Scientist: The target is a DUF4326 domain-containing protein from Candidatus Chloroploca: MGQHRRITVVHQRAITAQPGDHYIGRPSPLGNPFVIGRDGTRAEVIARYRTWLQTHVAAGPGNRVYDELQRLRARAHQHPLRLVCWCAPLPCHGDVIAEVLRDGMPGSK

The starting binder is a nanobody, numbered sequentially along its chain: QVQLQESGGGLVQAGGSLRLSCAASGNDVSSDNNGWYRQAPGKEREFVAAILWDGETLYADSVKGRFTISRDNAKNTVYLQMNSLKPEDTAVYYCASLFNKYWGQGTQVTVSS

Modelled complex:
């Protein structure tokens, strides 16, 4: 296995807990505040989450969401990371988080 | 269709204050994420502040403590109060409807030393 970082999204019920698993549902800082049905279709909710997440990233260090993403990024440099949610394998906010962690974040000043 | 109209820009001395307004039509600001971005000549557009649908506010580190974003749901308007202005705050300021991906035309803010 090379130095490739693996970030996967897994369902809470589909796994036996491991050290280094990271819960991304509510009430964690990365929990999706948007609800399928009430806030749109699955795709629309994910798009709202993406905008919401990107806004927190753009604000930079000092907000709970950005700081949690930075902690996850640091872990992913050292070990494979499993993001634990209630939605996988259906598309969800976990896919957006994984995308951000893989594509990088603006550095802190 | 969402439309955003910025106003309140101008020339101000360093240390001064300005209040920018963003009047929205075609959506309710209370159910949107609204933001302010700015672009100085030769630079990329950068985040300044946002007010989220649930009332949470976010600020770029460079403006924390000096700028305050707010909204008035009755006027369907978002505000950016800018205090203790510095020459490096000179830019065109854009209002944004982040969920609907609309931008205003921008308003120029110039801070003289």
């Amino acid at each position: 296995m090379g130095q490739h970082r693996r970030i996967t999204v897994v369902h809470q019920r589909a796994i036996t807990a491991q050290p280094g698993d990271h819960y991304i549902g509510r009430p964690s800082p990365l929990g999706n505040p948007f609800v399928i049905g009430r806030d749109g279709t699955r795709a629309e909710v994910i798009a709202r989450y993406r905008t919401w997440l990107q806004t927190h990233v753009a604000a930079g260090p000092g907000n709970r969401v950005y700081d949690e993403l930075q902690r996850l990024r640091a872990r992913a440099h050292q070990h494979p990371l499993r993001l634990v949610c209630w939605c996988a394998p259906l598309p969800c906010h976990g896919d957006v988080i994984a995308e951000v962690l893989r594509d990088g974040m603006p550095g802190s000043k | 269709q969402v439309q955003l109209q910025e106003s309140g820009g101008g020339l101000v001395q360093a240390g001064g204050s300005l209040r920018l307004s963003c009047a929205a039509s075609g959506n309710d600001v209370s159910s949107d994420n609204n933001g302010w971005y700015r672009q100085a000549p030769g630079k990329e557009r950068e985040f300044v502040a946002a007010i989220l649908w649930d009332g949470e506010t976010l600020y770029a580190d460079s403006v924390k403590g000096r700028f305050t974003i707010s909204r008035d749901n009755a006027k369907n308007t978002v505000y950016l109060q800018m205090n203790s202005l510095k020459p490096e705050d000179t830019a065109v300021y854009y209002c944004a409807s982040l969920f609907n991906k609309y931008w205003g035309q921008g308003t120029q803010v110039t801070v003289s030393s």

Colleague: The structures and outcomes here are all computed, with no assay behind any verdict.

Scientist: Is predicted binding enhanced by W53F in the binder's CDR2?

Colleague: Yes, enhanced. Trp53 rests against the target's Pro33 and Phe34. Phe53 keeps both contacts and adds the target's Trp52, so the smaller ring may fit this hydrophobic patch better. This design becomes the incumbent, the best so far.

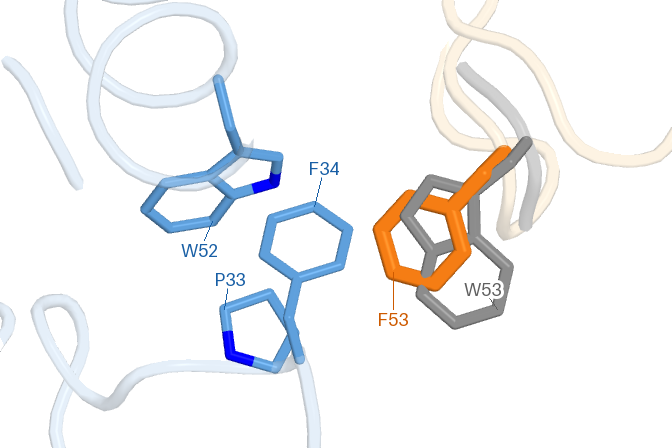
W53F beside the target's Pro33, Phe34 and Trp52, with the old side chain gray, the new one orange and target residues blue. These views use one predicted model apiece and draw its polar contacts as dashes; the text goes by what most predictions agree on, which may be fewer bonds.

Scientist: Is E56Y, also in CDR2, likely to strengthen binding?

Colleague: No, it probably weakens it greatly. Glu56 lies against the target's His56 and hydrogen-bonds to it. With tyrosine, no reliable complex emerges. A bulky ring may be unable to reproduce that polar contact.

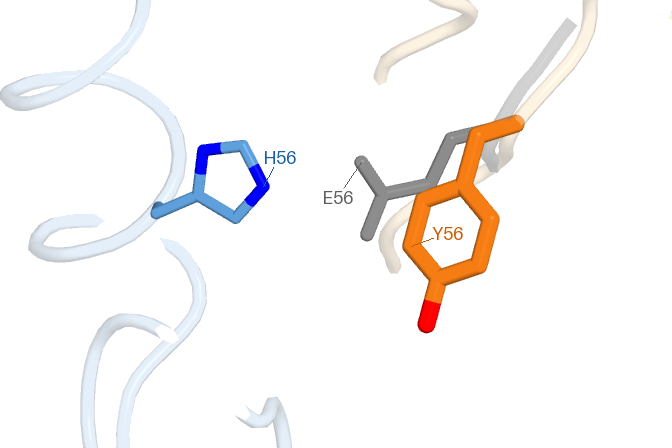
E56Y laid onto the incumbent's pose, with the target's His56.

Scientist: Does L52K+Y59N+L98F outperform the incumbent in predicted binding?

Colleague: No, it underperforms badly, and its placement is uncertain. In the incumbent, CDR2's Leu52 sits against the target's Thr55 and Tyr59 grazes Ala59, while CDR3's Leu98 brushes Thr51 and Thr55. Charge, polarity and bulk change together, so no single swap can be blamed.

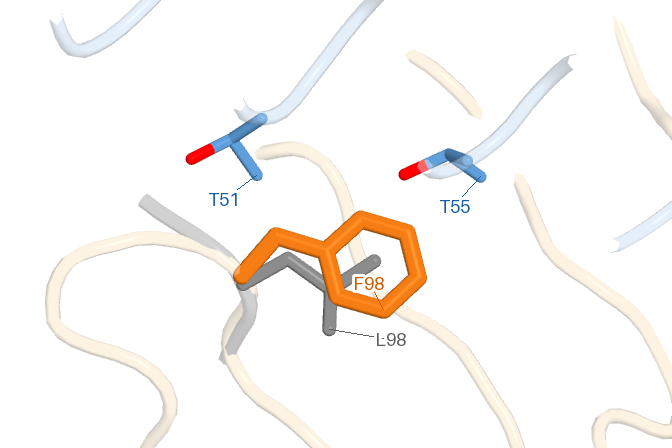
L98F laid onto the incumbent's pose, with the target's Thr51 and Thr55.

Scientist: Is S31T, in CDR1, bad news for predicted binding?

Colleague: No, neither good nor bad. Serine and threonine both only skim the target's Arg48, so the extra methyl seems to have little to do. The incumbent stays.

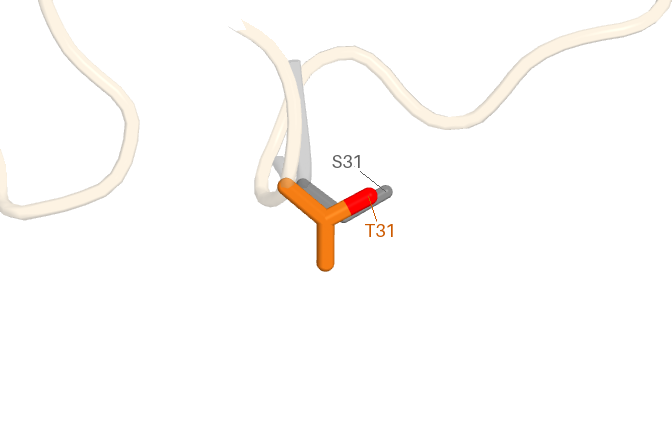
S31T, with no target residue near enough to draw.

Scientist: Is E56A expected to hold the target more firmly?

Colleague: No, far less firmly, with no dependable binding arrangement. Alanine cannot form Glu56's hydrogen bond to the target's His56. Since both a small and a large replacement fare poorly, that polar contact probably matters.

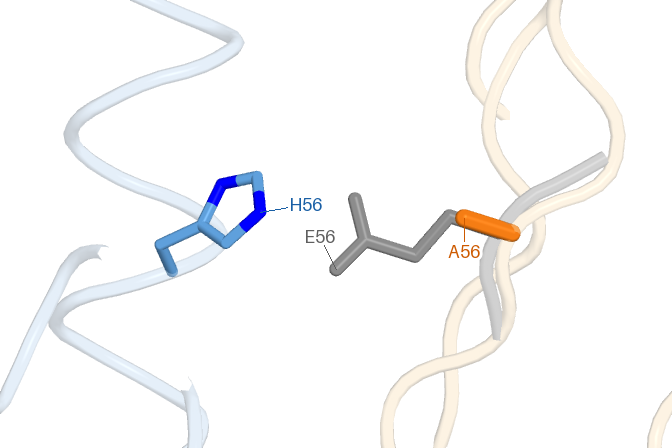
E56A laid onto the incumbent's pose, with the target's His56.

Scientist: How does L52T alter predicted recognition of the target?

Colleague: Recognition is essentially unchanged. Position 52 trades contact with the target's Thr55 for Trp52, and the framework's Lys64 gains a hydrogen bond to the target's Pro61 backbone. These shifts bring no net advantage, so leucine stays.

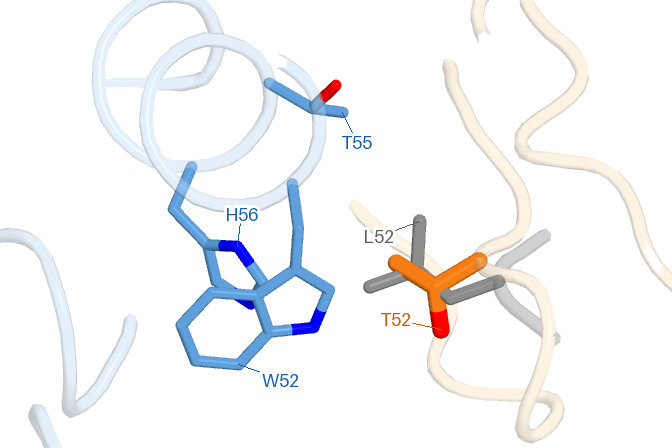
L52T with the target's Trp52, Thr55 and His56.

Scientist: Is modelled binding enhanced by L58Q in CDR2?

Colleague: No, sharply diminished. Leu58 nestles among the target's Thr55, His56, Ala59 and Asn63, whereas the glutamine variant finds no convincing placement. A polar amide is probably a poor substitute for that nonpolar packing.

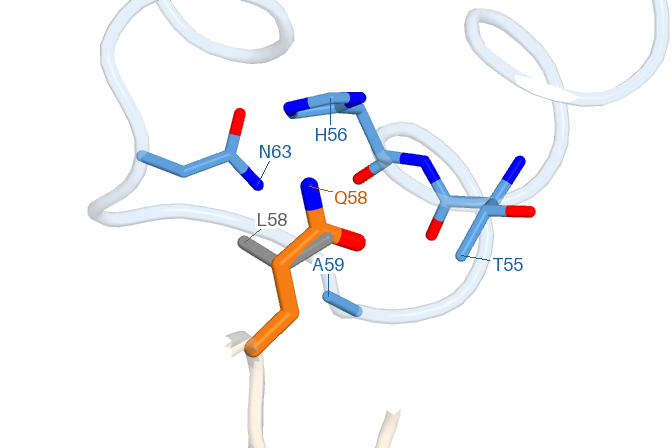
L58Q laid onto the incumbent's pose, with the target's Thr55, His56, Ala59 and Asn63.

Scientist: Is L58F likely to strengthen binding?

Colleague: No, it probably weakens it severely, again leaving the complex uncertain. Phenylalanine is hydrophobic too, but broader and flatter. Leucine's fit against those same target residues appears to depend on shape as well as greasiness.

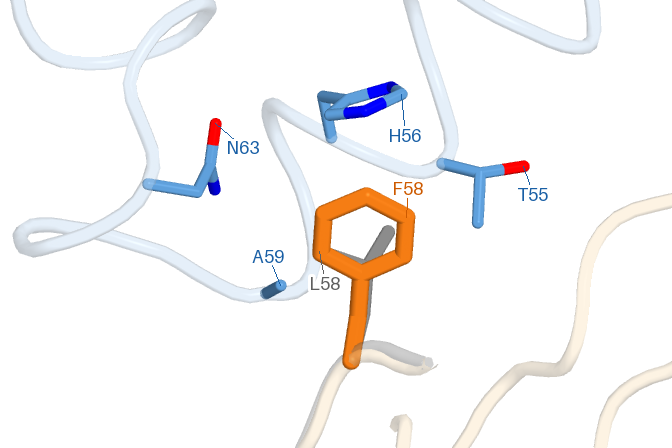
L58F laid onto the incumbent's pose, with the target's Thr55, His56, Ala59 and Asn63.

Scientist: Does F53W+L98Q+K101L outperform the incumbent in predicted binding?

Colleague: No, it underperforms by far, and the binder docks differently. Position 53 leaves the target's Pro33, Phe34 and Trp52 to hydrogen-bond with Glu68 and lean on Arg71. Position 98 moves from the edge of Thr51 and Thr55 to that of Asp21, His22 and Tyr23. In CDR3, Lys101 has no lasting contact, but Leu101 meets the target's Gln12, Asp21, Tyr23 and Val84. Which swap drives the move is unclear.

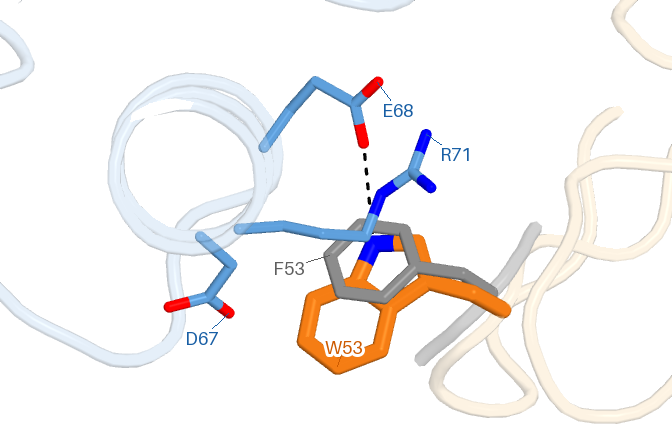
F53W with the old binder laid onto the new pose, beside the target's Asp67, Glu68 and Arg71.

Scientist: Is N33D+F53W+E56Q bad news for predicted binding?

Colleague: No, neither good nor bad. CDR1's Asn33 only grazes the target's Trp52, while Asp33 forms a salt bridge with Arg48. Trp53 keeps phenylalanine's partners, and Gln56 preserves the hydrogen bond to the target's His56. CDR3's Phe99 exchanges the target's Phe34 for Ala47. Gains and losses may cancel, and none of these swaps is kept.

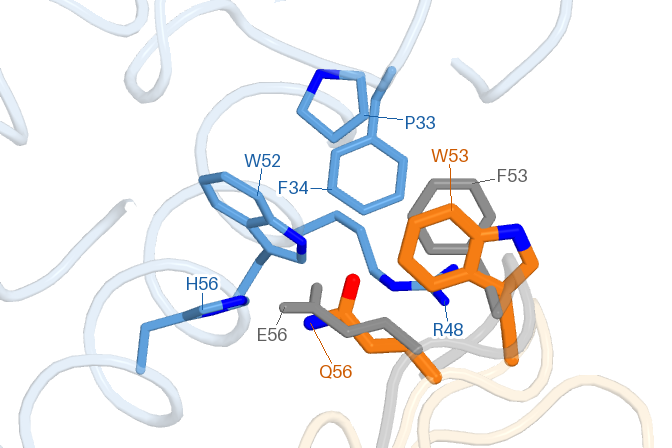
F53W+E56Q with the target's Pro33, Phe34, Arg48, Trp52 and His56.

Scientist: Is F99Q expected to hold the target more firmly?

Colleague: No, about as firmly, so the incumbent stands. Phe99 touches the target's Phe34, Arg48 and Thr51, while Gln99 retains only Arg48. The ring apparently contributes less than its contacts suggest.

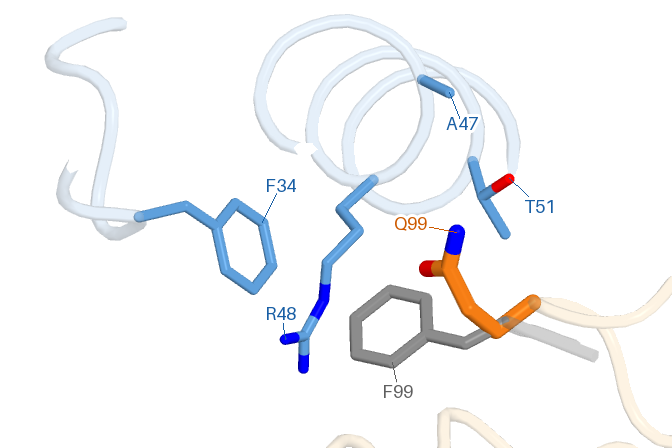
F99Q with the target's Phe34, Ala47, Arg48 and Thr51.

Scientist: How does S31T+N33E+L98N alter predicted recognition?

Colleague: Recognition improves, giving a new incumbent. Where Asn33 skims the target's Trp52, the longer Glu33 reaches Thr51 and Thr55, hydrogen-bonding to the latter. Positions 31 and 98 lose their faint contacts. The binder's Asn100 and Phe99's backbone now engage the target's Thr51, and framework Phe47 meets Thr55, though Glu56 loses its packing against His56. The credit belongs to the combination.

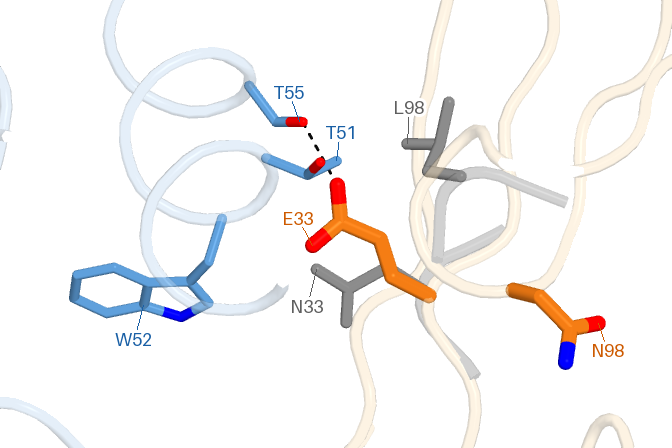
N33E+L98N with the target's Thr51, Trp52 and Thr55.

Scientist: Is predicted binding enhanced by F99W?

Colleague: No, greatly diminished. Trp99 adds the target's Trp52 to phenylalanine's partners but loses the backbone hydrogen bond to Thr51. The binder's Glu33 also lets go of Thr55, and Phe53 of Trp52. The larger ring may crowd this site.

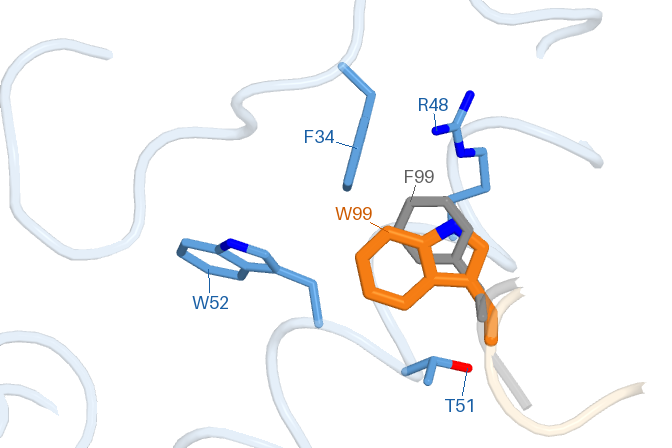
F99W with the target's Phe34, Arg48, Thr51 and Trp52.

Scientist: Is F99S likely to strengthen binding?

Colleague: Yes, likely, and it becomes the incumbent. Ser99 keeps only its packing against the target's Thr51. The binder's Glu33 leaves Thr55 to touch Phe34 and form a salt bridge with Arg48, which also hydrogen-bonds to the binder's Thr31 backbone. Phe53 loses the target's Trp52, so that contact seems dispensable. A small side chain plausibly makes room for CDR1 to engage the arginine.

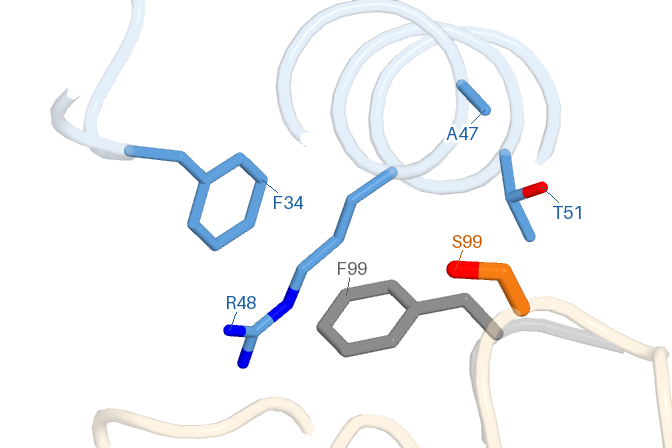
F99S with the target's Phe34, Ala47, Arg48 and Thr51.

Scientist: Does E33L outperform the incumbent in predicted binding?

Colleague: No, it underperforms. Leu33 settles against the target's Trp52, giving up Phe34 and the Arg48 salt bridge. The binder's Asp32 pairs with Arg48 instead, and Leu52 and Ser99 gain packing, but Thr31's hydrogen bond to Arg48 and Lys64's to Pro61 disappear. The substitute contacts seem not to compensate.

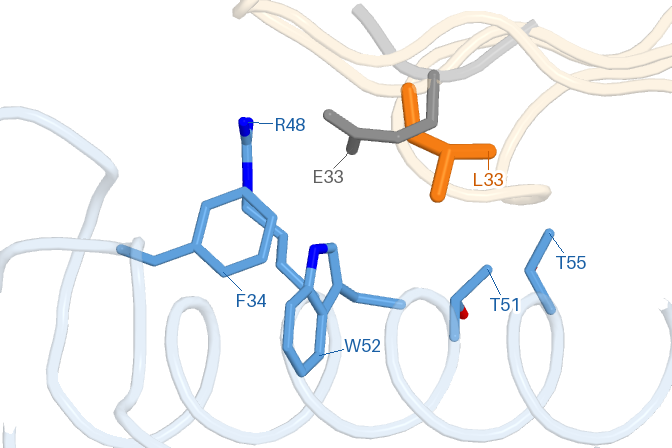
E33L with the target's Phe34, Arg48, Thr51, Trp52 and Thr55.

Scientist: Is L52V bad news for predicted binding?

Colleague: Yes, very bad news. Leu52 now only brushes the target's Trp52 and His56, and Val52 presses closer to both. The binder's Ser99 gains a backbone hydrogen bond to Thr51, while Thr31 loses its bond to Arg48. These contacts don't explain so large a drop, especially as similarly branched threonine is tolerated in an earlier incumbent.

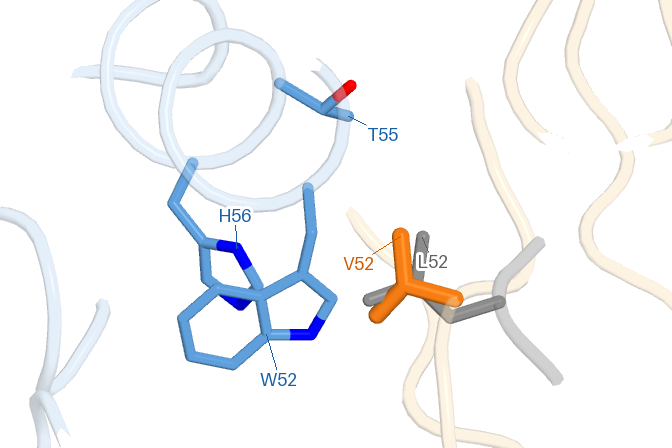
L52V with the target's Trp52, Thr55 and His56.

Scientist: Which design comes out best overall?

Colleague: The one carrying S31T+N33E+W53F+L98N+F99S, confidently modelled and predicted to bind far better than the start: QVQLQESGGGLVQAGGSLRLSCAASGNDVSTDENGWYRQAPGKEREFVAAILFDGETLYADSVKGRFTISRDNAKNTVYLQMNSLKPEDTAVYYCASNSNKYWGQGTQVTVSS

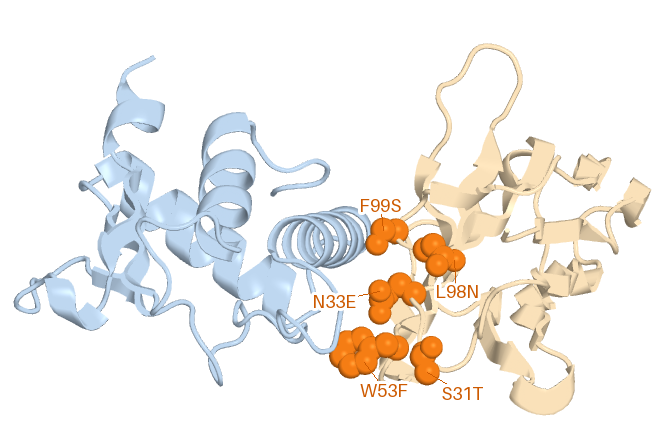
The final complex, with the target pale blue, the binder pale orange and side chains differing from the start as orange spheres.

Scientist: What does this target want from a binder?

Colleague: The predictions favor nonpolar packing combined with well-placed polar partners. The binder's Phe53 covers the target's Pro33 and Phe34. Leu58 and Phe47 lie along the helix around Thr55 and Ala59, and Lys64 hydrogen-bonds to the target's backbone at Ala59 and Pro61.

The target's His56 appears to need a hydrogen-bonding partner at binder position 56, preferably the glutamate, with glutamine tolerated only as part of a combination so far. The target's Arg48 is best served by the binder's Glu33 and Thr31 backbone, with a small serine at 99.

The predictions argue against tryptophan at 99, leucine at 33, valine at 52, alanine or tyrosine at 56, and glutamine or phenylalanine at 58. They also show that a side chain touching more of the target need not make a better design.